Mutations in a nanobody designed against the ribosomal silencing factor RsfS

The nanobody covers a surface of RsfS, from Gammaproteobacteria, where beta strands meet neighbouring loops and a helical segment. Aromatic and aliphatic side chains lie there alongside acidic ones. All structures and effects on binding described here are computed, and none is measured.

Target sequence, which may be one domain of the protein: MTKLLTAAELKDLALASIEELKAQDITVLDVRGKASFTDFMIVASGTSDRHLKAMSNQIHIDAKAAGNPPLSTEGEDTRNWILVDLGDVIVHLMRPEVREMYEIEKLWRIGGNMRTSNHSA

Starting nanobody sequence: QVQLVESGGGLVQAGGSLRLSCAVSGRTSRIITVGWFRQAPGKEREFVAGISLIDGSTYVADSAKGRFTISRDNAKNSVYLQMDSLKPEDTALYYCAAGAVSLYTFRRSISNIDYWGQGTQVTVSS

Numbering runs sequentially along each chain rather than following an antibody scheme. At the outset, the nanobody's CDR1 loop rests against target Tyr102, Ile104 and Trp81, CDR2 covers target Glu74, Gly75, Trp81 and Leu83, and CDR3 reaches across target Phe37, Leu71, Ser72, Glu74, Leu83 and Asp85. Every mutation is in the nanobody, and each trial is compared with the parent sequence, the best design up to that point.

In trial 1, Ser29Tyr/Ser102Thr is predicted to be strongly deleterious. In the parent, Ser29 lies against target Tyr102, while Ser102 touches target Leu83 and hydrogen bonds to target Asp85. The variant cannot be placed reliably on the target. Both replacements add bulk, but their effects cannot be separated here.

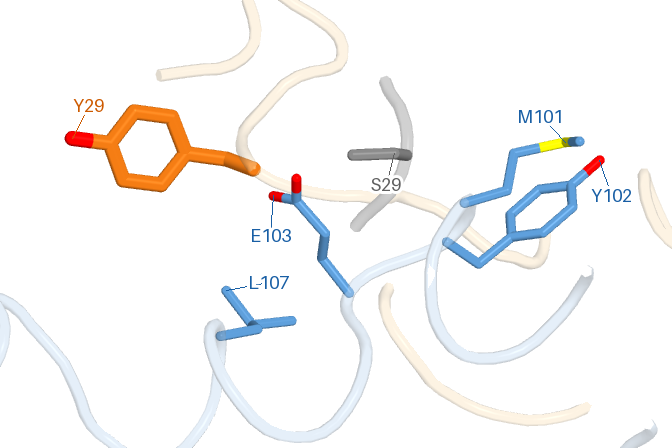
Ser29Tyr, laid onto the parent's pose near target Met101, Tyr102, Glu103 and Leu107, with the old side chain gray, the new one orange and target residues blue. In every panel, a dashed line is a polar contact in that particular model; a bond that most other predictions lack is treated as absent in the text.

Trial 2, Ser29Gln, is predicted to be neutral. Glutamine keeps the contact with target Tyr102, extends it to Glu103 and forms a backbone-to-backbone hydrogen bond with the latter. These additions bring no net benefit, so serine stays.

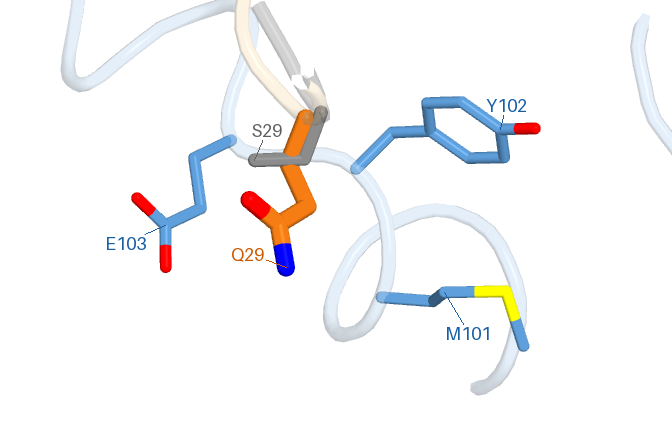
Ser29Gln beside target Met101, Tyr102 and Glu103.

Tyr115Ile, in trial 3, is predicted to improve binding. This CDR3 tyrosine only grazes target Leu107, and isoleucine makes no persistent contact with the target. The contacts therefore do not explain the gain, which may arise from how the loop is supported. Ile115 enters the parent sequence.

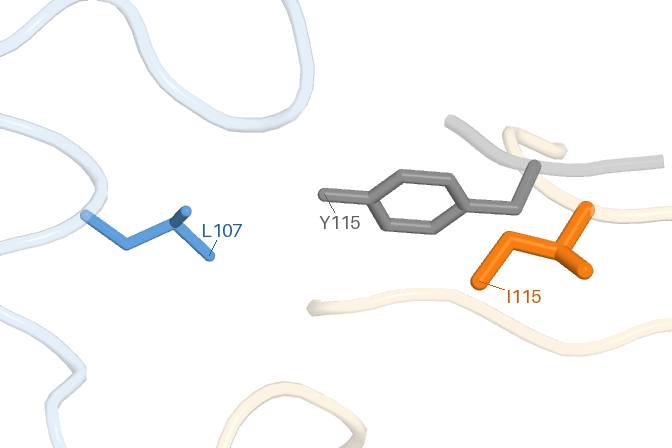
Tyr115Ile near target Leu107.

In trial 4, Arg30Ala is predicted to leave binding about the same. Arg30, in CDR1, forms a salt bridge with target Glu103 and leans on target Leu107, and alanine keeps only the Leu107 contact. The pose shifts, and nanobody Ile32 parts from target Ile104. The salt bridge appears dispensable, but the mutation is not adopted in this trial.

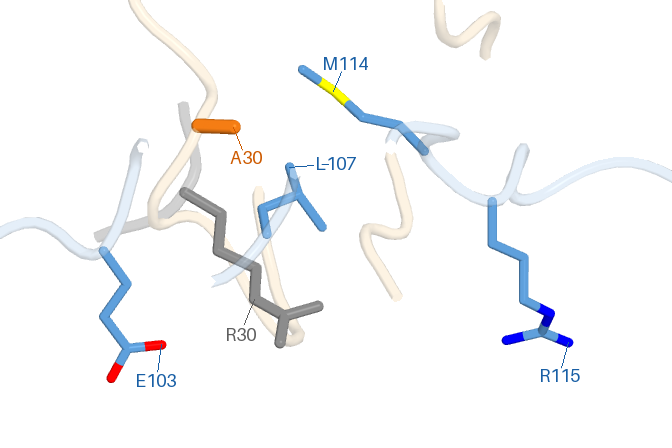
Arg30Ala with target Glu103, Leu107, Met114 and Arg115.

Trial 5 introduces Ala100Val, which is predicted to diminish binding. Ala100, in CDR3, sits against target Trp108. Valine touches both Trp108 and Leu107, while nanobody Ile32 loses target Ile104. A branched side chain may fit poorly here even though it reaches more of the hydrophobic surface.

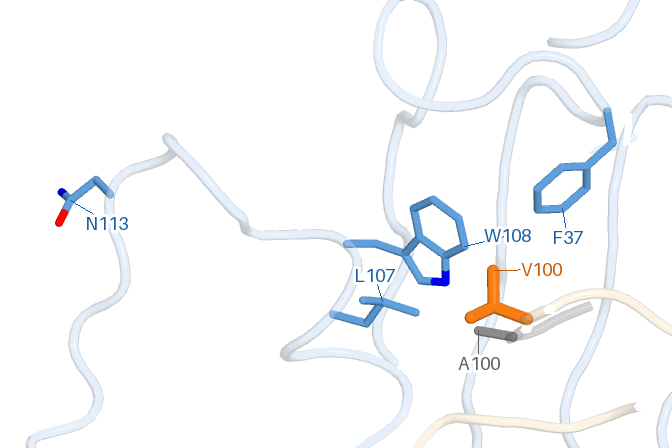
Ala100Val among target Phe37, Leu107, Trp108 and Asn113.

Leu103Phe is predicted to impair binding in trial 6. Either residue hydrogen bonds to target Glu74 through its backbone, so the ring adds no interaction of its own. Elsewhere, nanobody Asn112 gains contact with target Phe37 and Ile32 loses target Ile104. These changes offer no clear cause, and leucine is retained.

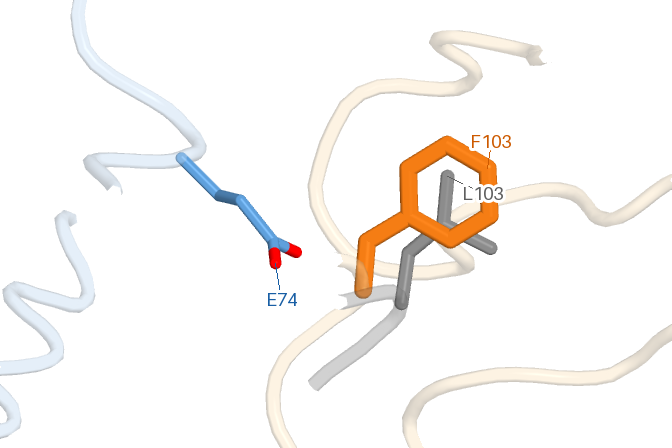
Leu103Phe next to target Glu74.

Trial 7 applies Ser29Tyr alone, and it is predicted to be deleterious. Serine in this parent only brushes target Met101, Tyr102 and Glu103, whereas tyrosine lies against the latter two. The contact between nanobody Ile32 and target Ile104 is again lost. Since glutamine is tolerated, the difficulty may be the rigid, bulky ring rather than length.

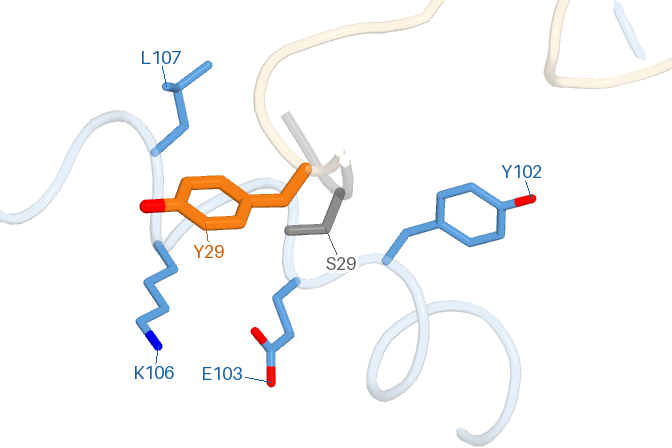
Ser29Tyr near target Tyr102, Glu103, Lys106 and Leu107, with the parent laid onto the new pose.

In trial 8, Ile54Met is predicted to impair binding severely. Both side chains at this CDR2 position cover target Trp81 and Leu83, but the pose moves. Nanobody Ser52 loses its hydrogen bond to target Glu74 and Ser102 loses its bond to target Asp85, while Tyr104 gains a backbone bond to Glu74. The compact, branched isoleucine probably seats the nanobody so that its serines can reach these carboxylates.

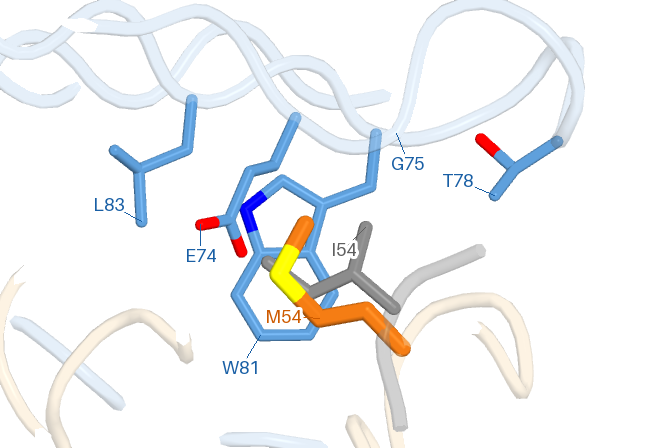
Ile54Met with target Glu74, Gly75, Thr78, Trp81 and Leu83.

The pair Gly99Tyr/Leu103Asp, in trial 9, is predicted to diminish binding sharply. Gly99 has no lasting target contact in the parent, and the Leu103 backbone bonds to target Glu74. No dependable pose emerges for the variant. Aspartate could be repelled by Glu74, or tyrosine could distort the base of CDR3, but neither is isolated.

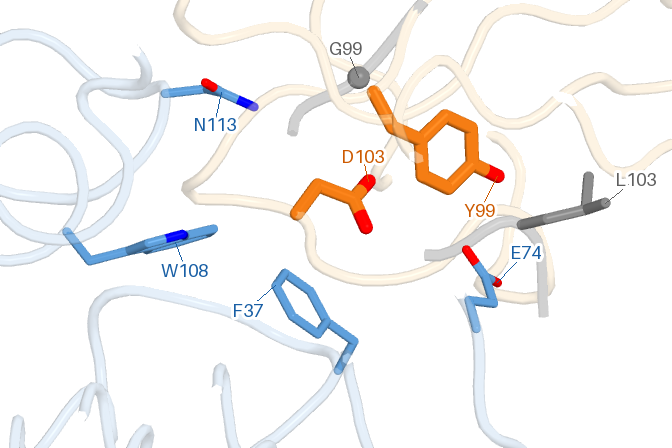
Gly99Tyr/Leu103Asp laid onto the parent's pose, with target Phe37, Glu74, Trp108 and Asn113.

Trial 10 combines Arg30Ala/Ala100Pro and is predicted to be beneficial. Ala30 again gives up the salt bridge to target Glu103 while staying on Leu107. Pro100 keeps alanine's contact with target Trp108 and adds target Phe37. Because Arg30Ala alone is neutral, the gain likely depends on proline, whose ring suits aromatic neighbours and may stiffen CDR3. Nanobody Ile32 loses target Ile104 here too, so that loss is a poor explanation for earlier setbacks. Both mutations join the parent sequence.

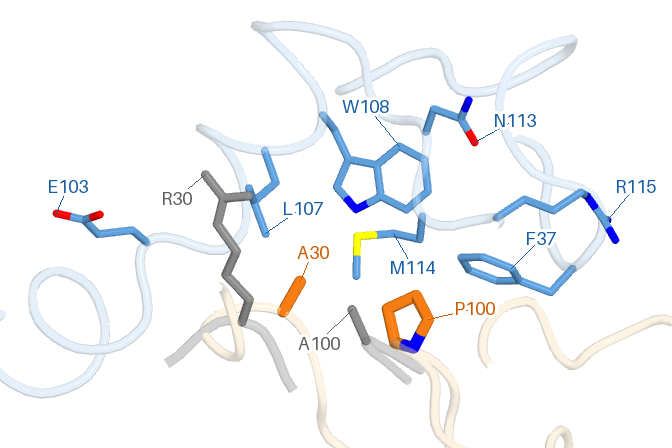
Arg30Ala/Ala100Pro with target Phe37, Glu103, Leu107 and Trp108 among the residues drawn.

In trial 11, Ser102Arg/Thr105Trp is predicted to be highly deleterious. The parent's Ser102 and Thr105 both hydrogen bond to target Asp85, and the variant has no well-defined pose. Replacing small hydroxyl residues with much larger ones plausibly overfills the site, although the blame cannot be divided.

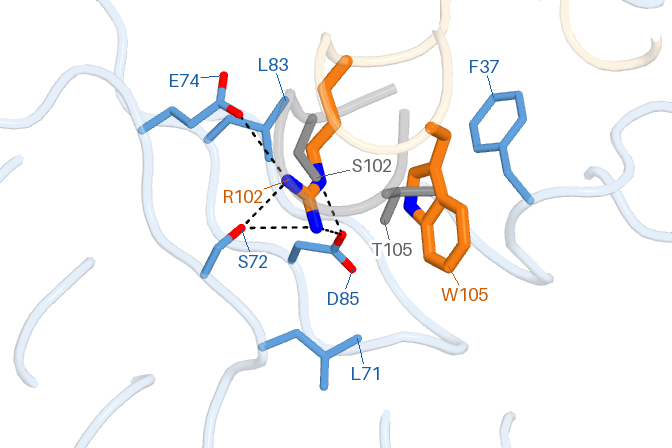
Ser102Arg/Thr105Trp with target Phe37, Leu71, Ser72, Glu74, Leu83 and Asp85.

Val101Gly is predicted to boost binding in trial 12. Valine rests on target Phe37, whereas glycine only skims Phe37 and Ile90. Meanwhile, nanobody Thr105 comes against Phe37 and Asp55 against target Glu74. Removing the side chain may let CDR3 settle more closely, or permit a backbone shape that valine resists. Gly101 is carried forward.

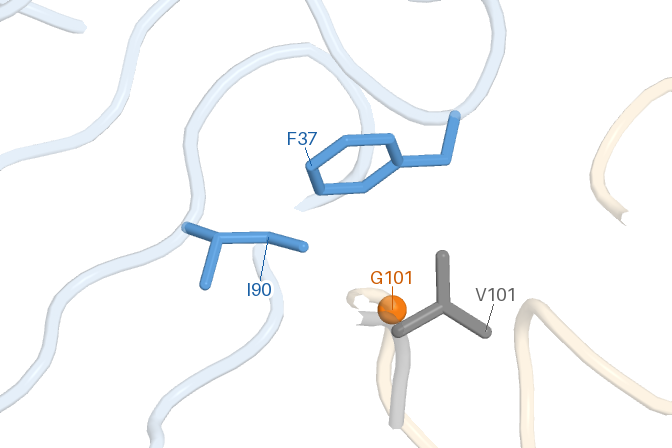
Val101Gly beside target Phe37 and Ile90.

Trial 13, Tyr104Leu, is predicted to diminish binding greatly. Leucine contacts the same target strand residues as tyrosine, Leu71 and Ser72, so the list of partners does not account for the loss. A broad, flat ring may cover this strand better than an aliphatic branch.

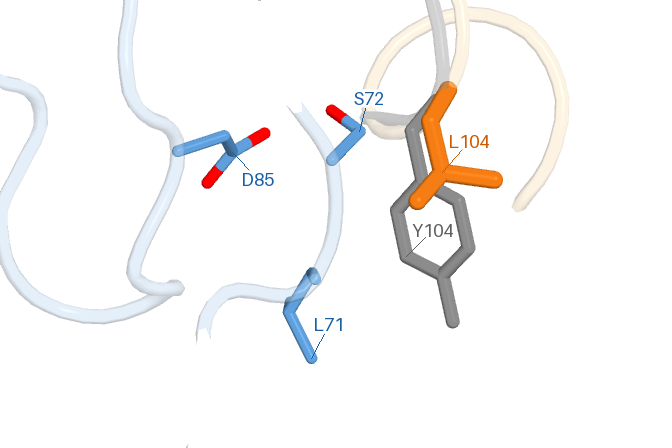
Tyr104Leu with target Leu71, Ser72 and Asp85.

In trial 14, Gly101Ser/Leu103Ser is predicted to impair binding. Ser101 restores a fuller contact with target Phe37, and Ser103 adds a side-chain hydrogen bond to target Glu74 alongside the backbone one. However, nanobody Thr105 leaves Phe37 and Asp55 moves away from Glu74, undoing the contacts that arrived with Gly101. This fits a preference for glycine, but the loss of leucine could also be responsible.

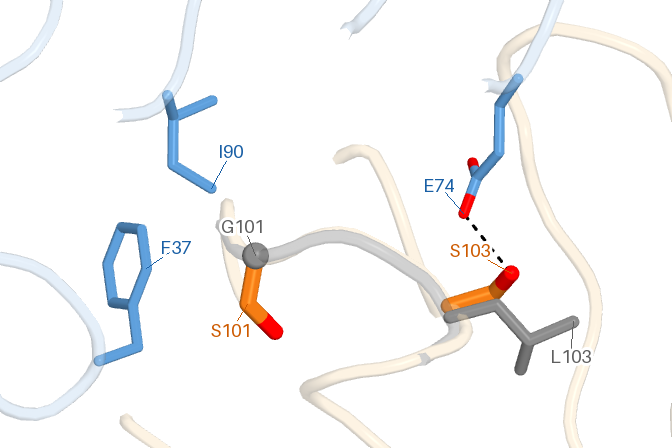
Gly101Ser/Leu103Ser near target Phe37, Glu74 and Ile90.

Pro100Ile/Thr105Ile, in trial 15, is predicted to be strongly deleterious. Ile100 touches target Phe37 and Trp108 as proline does, and nanobody Ile54 gains contact with target Glu74. Ile105 stays on Phe37 but cannot make threonine's hydrogen bond to target Asp85. That bond is the evident loss, though removing proline may matter too.

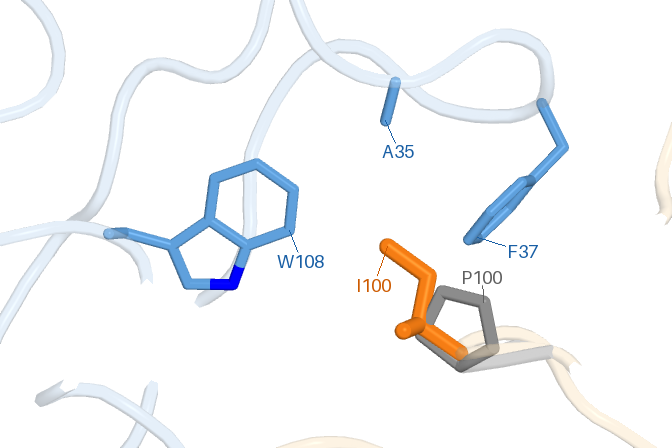
Pro100Ile with target Ala35, Phe37 and Trp108.

Trial 16 makes Thr105Ile by itself, which is predicted to impair binding heavily. Isoleucine presses against target Phe37, Asp85 and Ile90, and nanobody Asn112 gains a hydrogen bond to target Ser36. The carboxylate of Asp85 now faces hydrocarbon in place of a hydroxyl, a likely source of the penalty. This mutation could suffice to explain the preceding result.

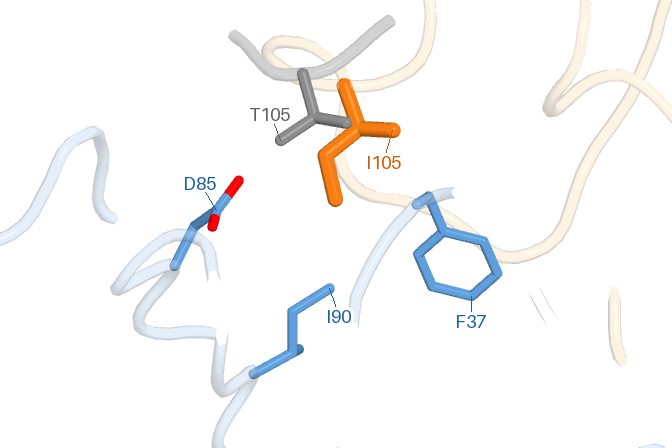
Thr105Ile among target Phe37, Asp85 and Ile90.

In trial 17, Thr105Arg is predicted to cause a large drop in binding. Arginine trades threonine's hydrogen bond for a salt bridge to target Asp85, bonds to the backbones of target Phe37 and Gly87, and lies against Gly87. Threonine's packing on Phe37 disappears, and nanobody Asp55 withdraws from target Glu74. Taken with isoleucine, this suggests that the position needs small size as well as a hydrogen-bond donor.

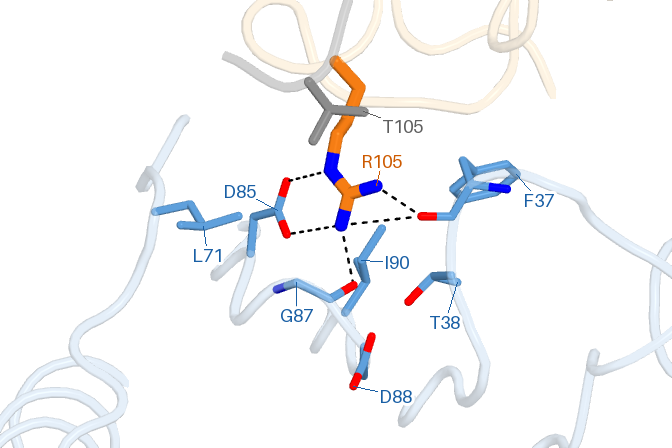
Thr105Arg with target Phe37, Asp85, Gly87 and Ile90 among the residues drawn.

Ser102His, in trial 18, is predicted to be severely deleterious. Serine sits against target Asp85 and hydrogen bonds to it, whereas the histidine variant yields no trustworthy pose. The same happens when threonine or arginine is introduced here with another mutation, consistent with a site that has little spare room.

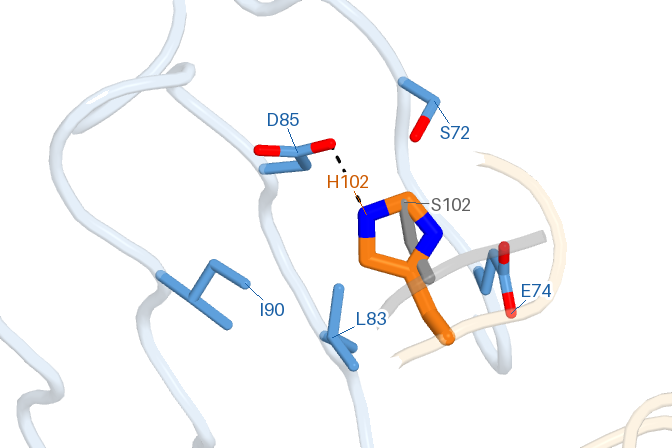
Ser102His with target Ser72, Glu74, Leu83, Asp85 and Ile90.

The best design carries Arg30Ala/Ala100Pro/Val101Gly/Tyr115Ile. It is predicted to bind far better than the starting nanobody, and its interface is modelled with confidence.

Final sequence: QVQLVESGGGLVQAGGSLRLSCAVSGRTSAIITVGWFRQAPGKEREFVAGISLIDGSTYVADSAKGRFTISRDNAKNSVYLQMDSLKPEDTALYYCAAGPGSLYTFRRSISNIDIWGQGTQVTVSS

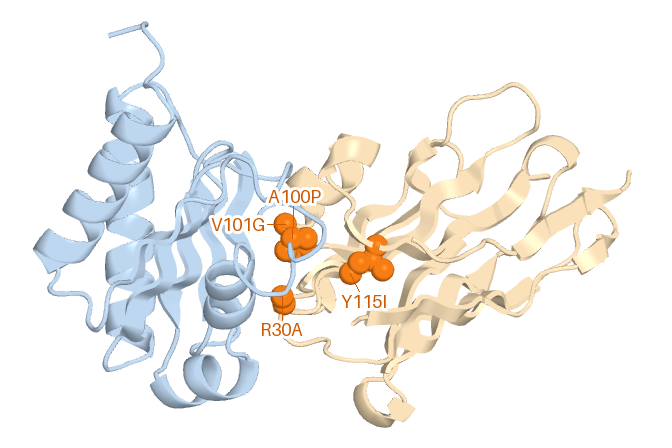
The final complex, with the target pale blue, the nanobody pale orange and side chains that differ from the start as orange spheres.

The predictions favor a binder that meets this target's carboxylates with small hydroxyl residues. Nanobody Ser102 and Thr105 hydrogen bond to target Asp85, while Ser52 and the backbone of Leu103 engage target Glu74. Around them, shape matters: branched Ile54 is favored over target Trp81 and Leu83, aromatic Tyr104 over target Leu71 and Ser72, and Pro100 against target Phe37 and Trp108, with glycine next to it at 101. CDR1 appears more permissive, accepting serine or glutamine at 29 and alanine at 30. Isoleucine is preferred to tyrosine at 115, despite making no steady contact.

The predictions argue against enlarging nanobody positions 102 or 105, even with a complementary charge, and against removing the hydroxyl at 105. They also disfavor tyrosine at 29, methionine at 54, valine at 100, phenylalanine at 103 and leucine at 104. On this surface, an added contact often brings no predicted gain, and a close fit that preserves the hydrogen bonds to target Glu74 and Asp85 appears to matter more.